# Substitutions in a minibinder against an ArsR family transcriptional regulator

The target is an ArsR family transcriptional regulator from Sporomusaceae.

Target sequence: MNIIRTLKALSDETRLRIINLLWVENLCVCEIEAILQSSQSNVSRHLAKLRDSGIIYSEKKSQWVYYGMSIEAIKHYAFIKTLLDVDVAKYPQYQEDIAKLKSYREQNITCGSLEGSH

Starting binder sequence: MSSSSESLLYAQFKANVLWIRAYRLKRKPKNDDSLDELRKLLKSLEKLKDEVDTDLFKSFKKKFDASGDFEEQISLIKSYINVIEEKLKKKQ

Predicted complex (target, then binder):
Amino acid sequence: MNIIRTLKALSDETRLRIINLLWVENLCVCEIEAILQSSQSNVSRHLAKLRDSGIIYSEKKSQWVYYGMSIEAIKHYAFIKTLLDVDVAKYPQYQEDIAKLKSYREQNITCGSLEGSH
Amino acid sequence: MSSSSESLLYAQFKANVLWIRAYRLKRKPKNDDSLDELRKLLKSLEKLKDEVDTDLFKSFKKKFDASGDFEEQISLIKSYINVIEEKLKKKQ
Repeated sequence: MNIIRTLKALSDETRLRIINLLWVENLCVCEIEAILQSSQSNVSRHLAKLRDSGIIYSEKKSQWVYYGMSIEAIKHYAFIKTLLDVDVAKYPQYQEDIAKLKSYREQNITCGSLEGSH
Repeated sequence: MSSSSESLLYAQFKANVLWIRAYRLKRKPKNDDSLDELRKLLKSLEKLKDEVDTDLFKSFKKKFDASGDFEEQISLIKSYINVIEEKLKKKQ
């Protein structure tokens, strides 16, 4: 695991918004798309960059692919916990993203209800 | 300086994070790990009480301590967080 590659992977607004959400709950692409209001191709590209750096992992559950924070990366880079627990909380965008996720869970909106038909 | 603005944003962020964690905890079986998570949630809410309303936390804690039911305790946490979130919105 390389610190410069890790820092470069984190140096992007979209990728910080993604890991802010994944810090709290494992999510599928369509949940991330809905909250970020971004295209599937754009979100998938950013997820690939985060996964290639080792910061996140993916797992297929049922018919959806879920993403989550890598426990190994969090243990190796102590600053990630402070970034996600403290520093992002200073900026409204990250609170708004978390509030949207809470709203979806209050309404029982999940991967299946967001995916819809292609 | 408006440090209350920054403090309010932090409190709103943490309240929503803790609500989602309580939501996830309700879907877990009762065991030593999930009871430890419940205890950690309670500690985090206690740390947050000064940003919101200490008397609200005391009232909630009384109901929480009187409950002997894991699922009821999680529901009380989620309800408490919704109450403090509404109070935080009014401080904006």

Every structure and every effect on binding described here is a computational prediction, not a measurement.

## I20L

Should I20L be adopted, the target is predicted to be held about as tightly as before. In helix 1 of the binder, I20 rests against target V24, E25, L101 and K102. Leucine trades the E25 contact for one with target R105, and binder R24 gains a hydrogen bond to the backbone of target V24. The two aliphatic side chains are the same size and probably cover this patch similarly. The starting design remains the parent sequence.

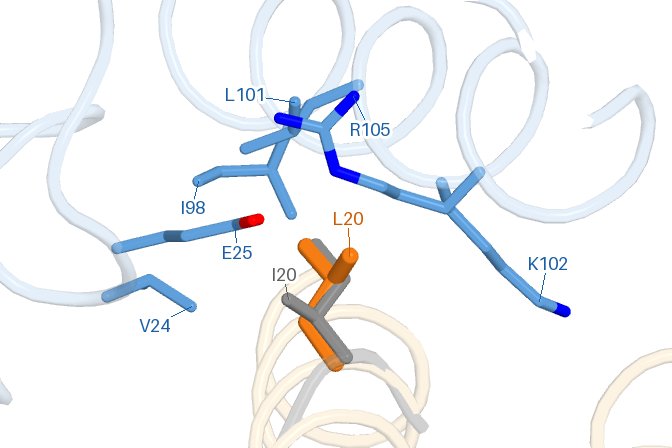
Binder substitution I20L, with the old side chain in gray, the new one in orange and target residues, including V24, L101, K102 and R105, in blue. Here and below, any dashes link polar atoms that lie close in one sampled model; a bond that most other predictions lack is treated as absent in the text.

## Y23H

The calculations indicate that Y23H is roughly neutral toward complex formation. Binder Y23, in helix 1, lies against target R105, and histidine does the same. A smaller ring apparently suffices beside this arginine, but the candidate offers no clear gain and is not retained.

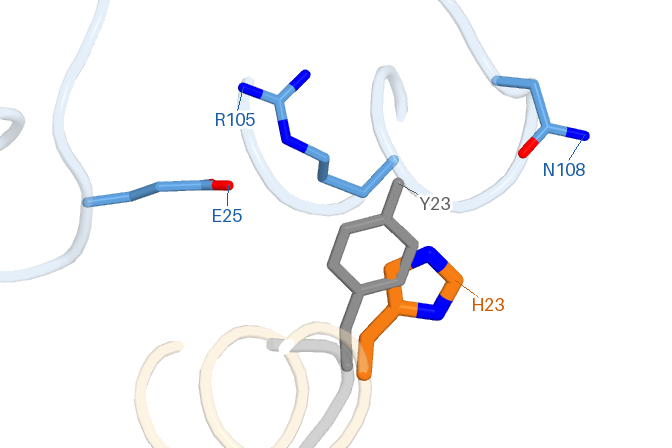
Y23H beside target E25, R105 and N108.

## N16D, W19Y, I20V and Y23H

For the binder in complex with the target, combining N16D, W19Y, I20V and Y23H is predicted to reduce affinity sharply. Binder residue 16 shifts from target A99 to K102, while Y19 keeps the tryptophan's contacts with target K102 and E106 but not R105. Binder V20 retains the partners of isoleucine, and H23 adds a hydrogen bond to the backbone of target R105.

Elsewhere in helix 1, Y10 gains a hydrogen bond to the backbone of target D85, R21 meets target V24, and L9 leaves target K90, Y91 and P92. These changes do not single out a cause, although Y23H is tolerated alone. The parent sequence is unchanged.

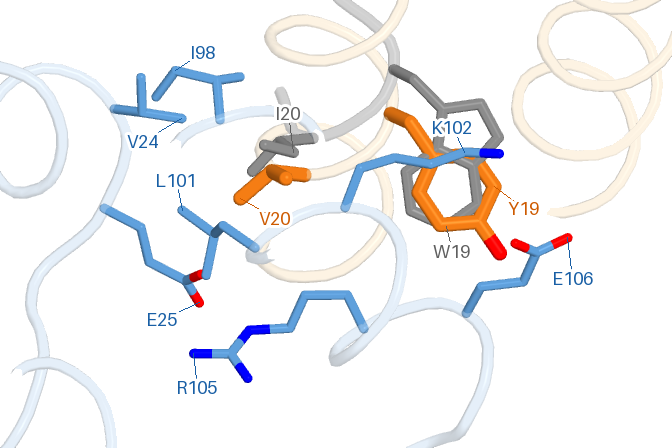
I20V and W19Y among target residues including V24, L101, K102, R105 and E106.

## Q12S, W19Y, R21Y and Y23H

The mutant carrying Q12S, W19Y, R21Y and Y23H is computationally classified as strongly affinity-reducing. In the parent sequence, Q12 touches target Q95, W19 and Y23 share target R105, and R21 grazes target W23. The candidate cannot be placed reliably on the target, so its contacts are unknown. Shortening residue 12 or putting a rigid ring at position 21 could be responsible, but neither change is tested alone. The set is discarded.

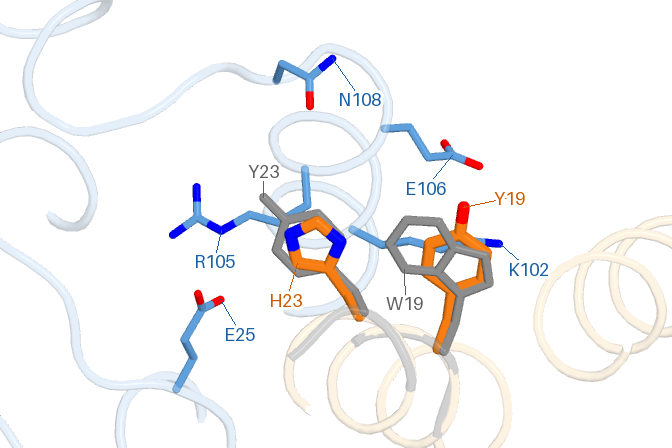
W19Y and Y23H superimposed on the parent pose, near target K102, R105 and E106.

## F13N, W19Y, Y23H and N31S

The variant with F13N, W19Y, Y23H and N31S, set against the parent sequence, is predicted to be a stronger binder. Binder F13 spreads over target N20, V88, A89, Y94, Q95 and I98, whereas the small, polar N13 touches only Q95. Binder Y19 lies against target K102 and E106, H23 stays on target R105, and loop residue 31 makes no stable target contact in either form.

Binder Y10 gains its hydrogen bond to the backbone of target D85, R21 reaches target V24, and L9 leaves target K90, Y91 and P92. The same shifts occur in the unfavorable N16D-containing candidate, so they cannot alone explain the gain. Removing the bulky phenylalanine may let helix 1 settle better, although F13N is not isolated. All four substitutions enter the parent sequence.

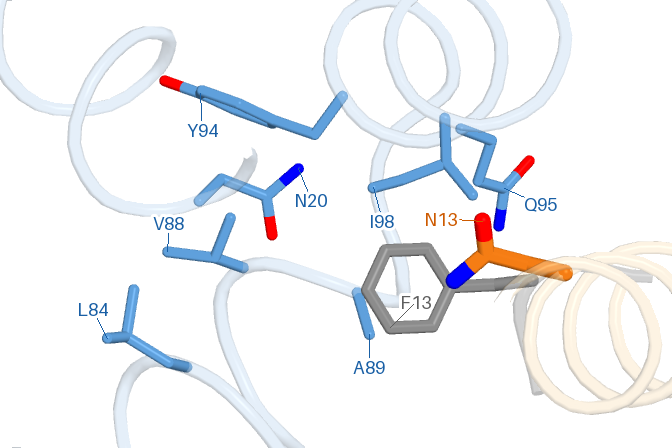
F13N facing target residues including V88, A89, Y94, Q95 and I98.

## N13L, N16E, Y19F and E85K

Should N13L, N16E, Y19F and E85K be adopted, the target is expected to be held far more weakly. In the parent sequence, N13 touches target Q95, while N16, Y19 and E85 converge on target K102, with E85 forming a salt bridge from helix 4. No dependable bound arrangement emerges for the candidate. E85K would turn that attraction into repulsion, a plausible cause that cannot be separated from the other changes. None is kept.

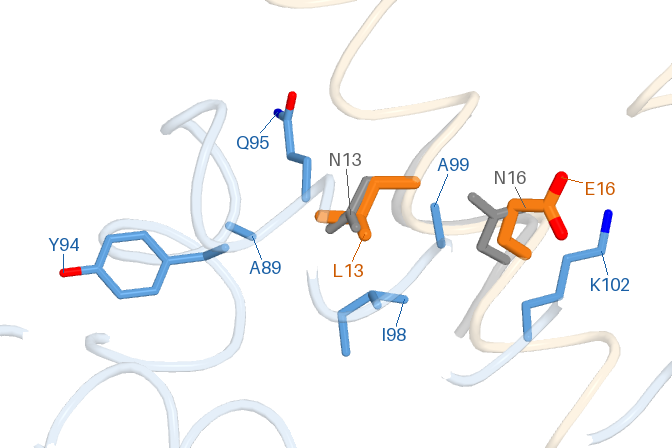
N13L and N16E overlaid on the parent pose, near target Q95, I98, A99 and K102.

## R24W

The calculations indicate that R24W strongly disfavors complex formation. Binder R24, in helix 1, hydrogen-bonds to the backbone of target V24 and lies against target E25. Tryptophan instead hydrogen-bonds to E25 and reaches target R105, while binder R21 loses both its hydrogen bond to the backbone of target W23 and its contact with V24. The new contacts apparently do not offset these losses and the removal of a positive charge beside a glutamate. R24 is retained.

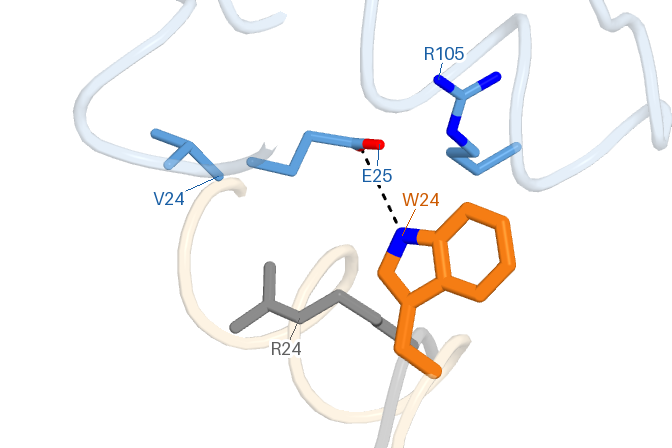
R24W with target V24, E25 and R105.

## R24L

In the modelled complex, R24L is a strongly affinity-reducing change. Leucine still touches target E25, but its side chain cannot hydrogen-bond to the backbone of target V24, and binder R21 again loses contact with V24. Since both an aromatic and a smaller aliphatic replacement fare badly, the likelier problem is loss of arginine's charge and hydrogen-bonding reach rather than excess bulk. The parent sequence stands.

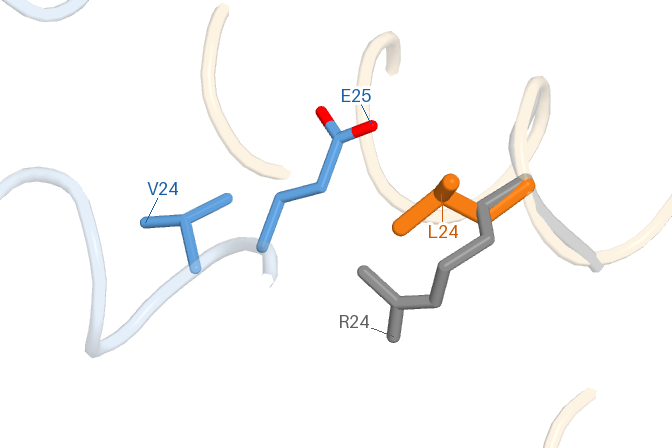
R24L next to target V24 and E25.

## E85D

The E85D mutant is classified as affinity-enhancing in the predictions. Both glutamate and aspartate at binder position 85 form a salt bridge with target K102. Aspartate is one methylene shorter and may hold the charge pair with less flexibility. Binder K89 also comes close to target K102, a like-charge approach that would ordinarily be unfavorable, so the contacts do not fully explain the gain. E85D is carried into the parent sequence.

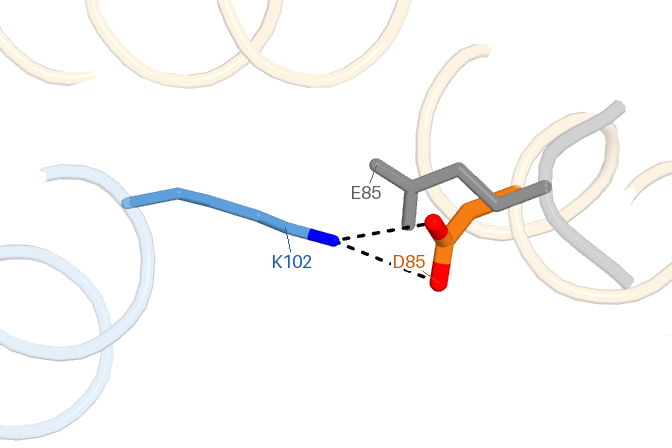
Binder substitution E85D opposite target K102.

## L9H, V17Y, Y19R and R21M

Set against the parent sequence, the variant with L9H, V17Y, Y19R and R21M is predicted to be a much weaker binder. Beforehand, binder L9 only brushes target Q95, V17 sits against target V24 and I98, Y19 meets target K102 and E106, and R21 hydrogen-bonds to the backbone of target W23. The candidate's position on the target is uncertain. Tyrosine may crowd the hydrophobic site at position 17, and methionine cannot reproduce arginine's hydrogen bond, but the individual effects are unresolved. The candidate is dropped.

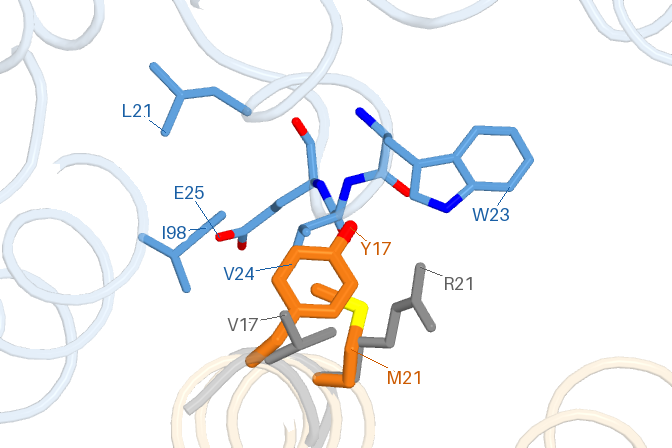
V17Y and R21M placed on the parent pose, near target W23, V24 and I98.

## K14R

Should K14R be adopted, the target is expected to be held about equally tightly. Neither side chain at this helix 1 position engages the target consistently, and the positive charge is conserved. Binder Y10 loses contact with target K90, and binder V17 with target I98, at no evident cost. The parent sequence keeps K14.

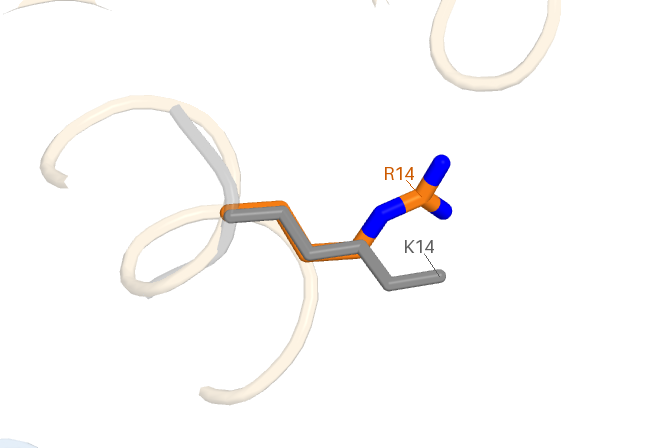
K14R, with no target residue near enough to be drawn.

## I20V

The calculations indicate that I20V on its own disfavors complex formation. Valine keeps target V24, E25, L101 and K102 as neighbors and adds R105. Binder N82 gains a hydrogen bond to target K102, binder K89 moves away from that lysine, and binder Y10 loses target K90. These exchanges do not obviously amount to a penalty. Given the earlier tolerance of leucine, valine may simply be too small to fill the space by target V24 and L101. I20 is retained.

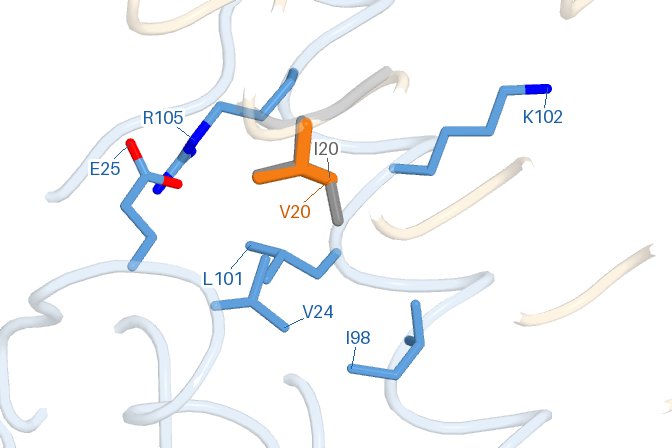
I20V among target residues including V24, E25, L101, K102 and R105.

## N13Q, Y19D, R24S and D85S

For the binder in complex with the target, N13Q, Y19D, R24S and D85S together are predicted to reduce affinity greatly. In the parent sequence, N13 contacts target Q95, Y19 target K102 and E106, R24 target E25, and D85 target K102. The candidate yields no trustworthy complex. It removes complementary charges at two separate sites and puts a carboxylate where it could repel target E106, any of which may contribute. It is not carried forward.

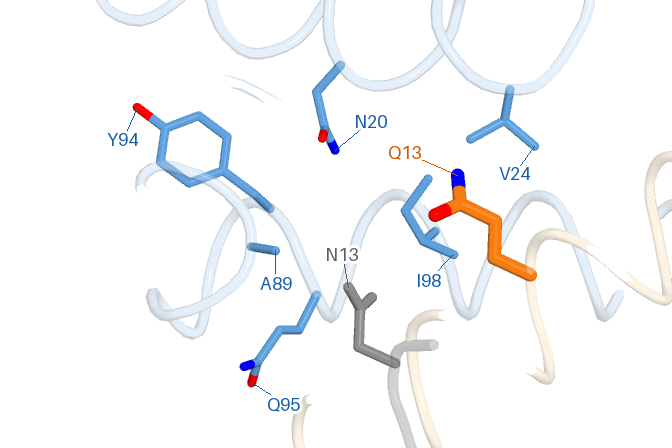
N13Q superimposed on the parent pose, near target A89, Y94, Q95 and I98.

## L41I

The predicted classification of the L41I mutant is affinity-reducing. Binder residue 41 lies in helix 2 and has no persistent target contact before or after substitution. At the interface, binder K89 merely moves away from target K102, which does not explain the result. A β-branched side chain might disturb the binder's own helix packing. The parent sequence keeps leucine.

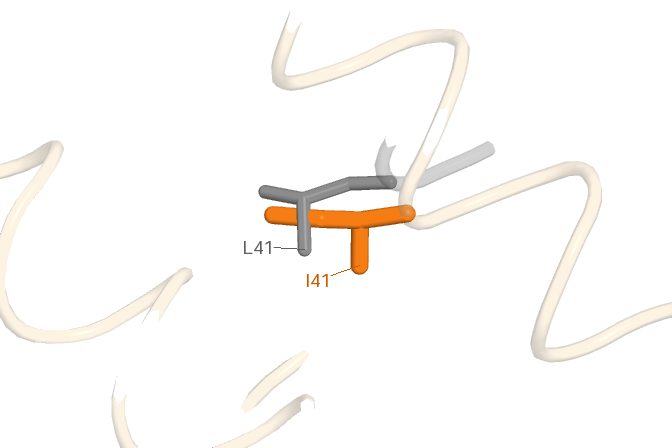
L41I, with no target residue within drawing range.

## S59A

The S59A variant, compared with the parent sequence, is computed to be a roughly equivalent binder. In binder helix 3, neither serine nor alanine at this position makes lasting contact with the target, and the interface contacts are unchanged. The hydroxyl appears dispensable, but the substitution is not adopted.

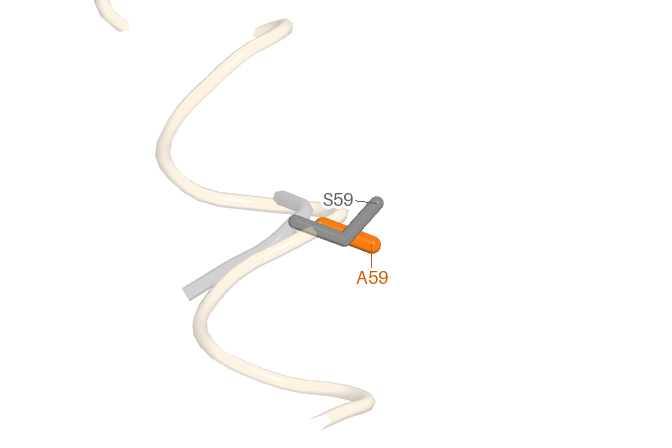
S59A, with no target residue close enough to show.

## N13A, N16H, H23L and D85N

Should N13A, N16H, H23L and D85N be adopted, the target is predicted to be held much more weakly. In the parent sequence, N13 touches target Q95 and H23 target R105, while target K102 makes a hydrogen bond with binder N16 and a salt bridge with binder D85. The candidate's binding mode is too uncertain to assign contacts. Altering both polar partners of K102 is a plausible cause, though the other substitutions may share the cost. The parent sequence is unchanged.

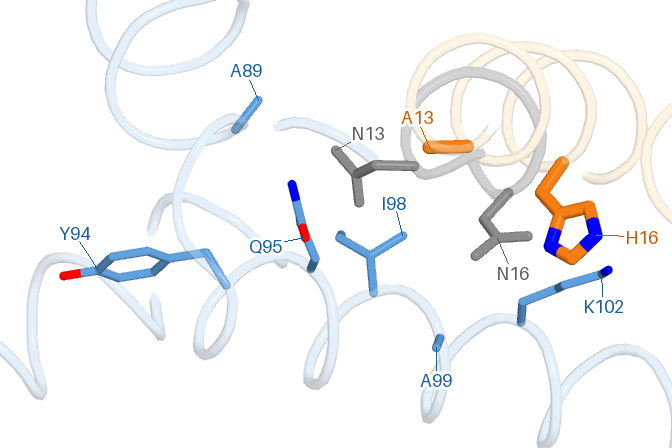
N16H and N13A overlaid on the parent pose, near target Q95, I98, A99 and K102.

## L9I

The calculations indicate that L9I disfavors complex formation. Leucine and isoleucine at this early helix 1 position both make only marginal contact with target Q95. Neighboring binder Y10 loses target K90, but that also happens with the neutral K14R, so the contacts leave the decline unexplained. L9 is retained.

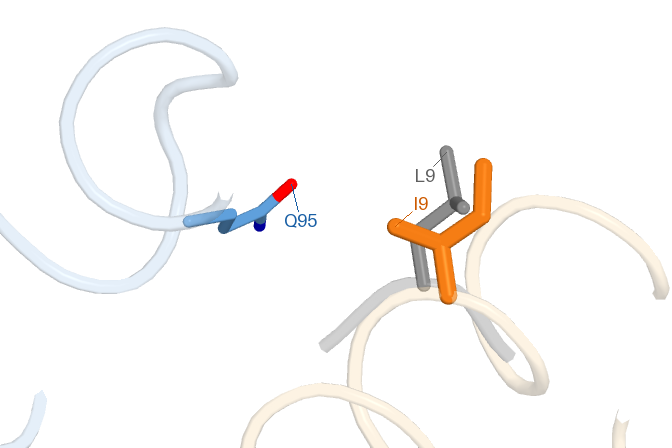
L9I beside target Q95.

## Final design: F13N, W19Y, Y23H, N31S and E85D

The best design overall carries F13N, W19Y, Y23H, N31S and E85D. It is predicted to bind more strongly than the starting design, and its interface is modelled with confidence.

Final binder sequence: MSSSSESLLYAQNKANVLYIRAHRLKRKPKSDDSLDELRKLLKSLEKLKDEVDTDLFKSFKKKFDASGDFEEQISLIKSYINVIDEKLKKKQ

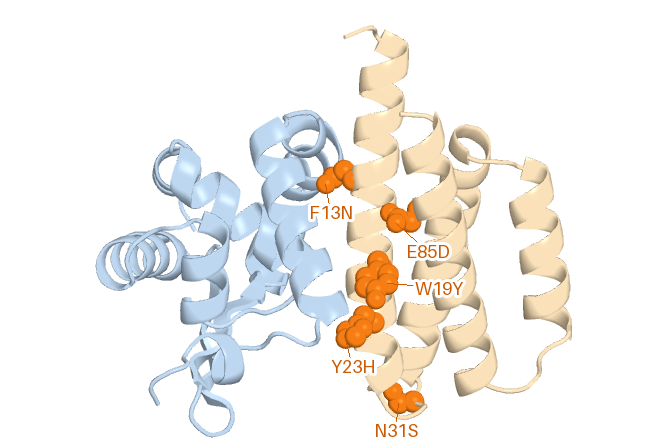
The whole final complex, with the target in pale blue, the binder in pale orange and side chains that differ from the start as orange spheres.

## What the predictions favor

The predictions favor an interface carried by binder helix 1, with a small aliphatic center flanked by polar groups. Binder V17 and I20 cover target V24, I98 and L101, and position 20 suits isoleucine or leucine better than valine. Arginine is favored at binder position 24, beside target E25, while binder R21 and Y10 hydrogen-bond to the backbones of target W23 and D85, respectively.

Target K102 is surrounded by binder N16, Y19, I20 and an acidic residue at position 85, where aspartate is preferred to glutamate. Either tyrosine or histidine serves at binder position 23, against target R105. Asparagine at binder position 13 and tyrosine at 19 are supported only as part of a combination.

The predictions argue against hydrophobic replacements for binder R24 and, less directly, against removing the negative charge at binder position 85, a change tested only alongside others. They also disfavor isoleucine in place of binder L9 or L41, so even conservative substitutions with little or no target contact can lower predicted affinity.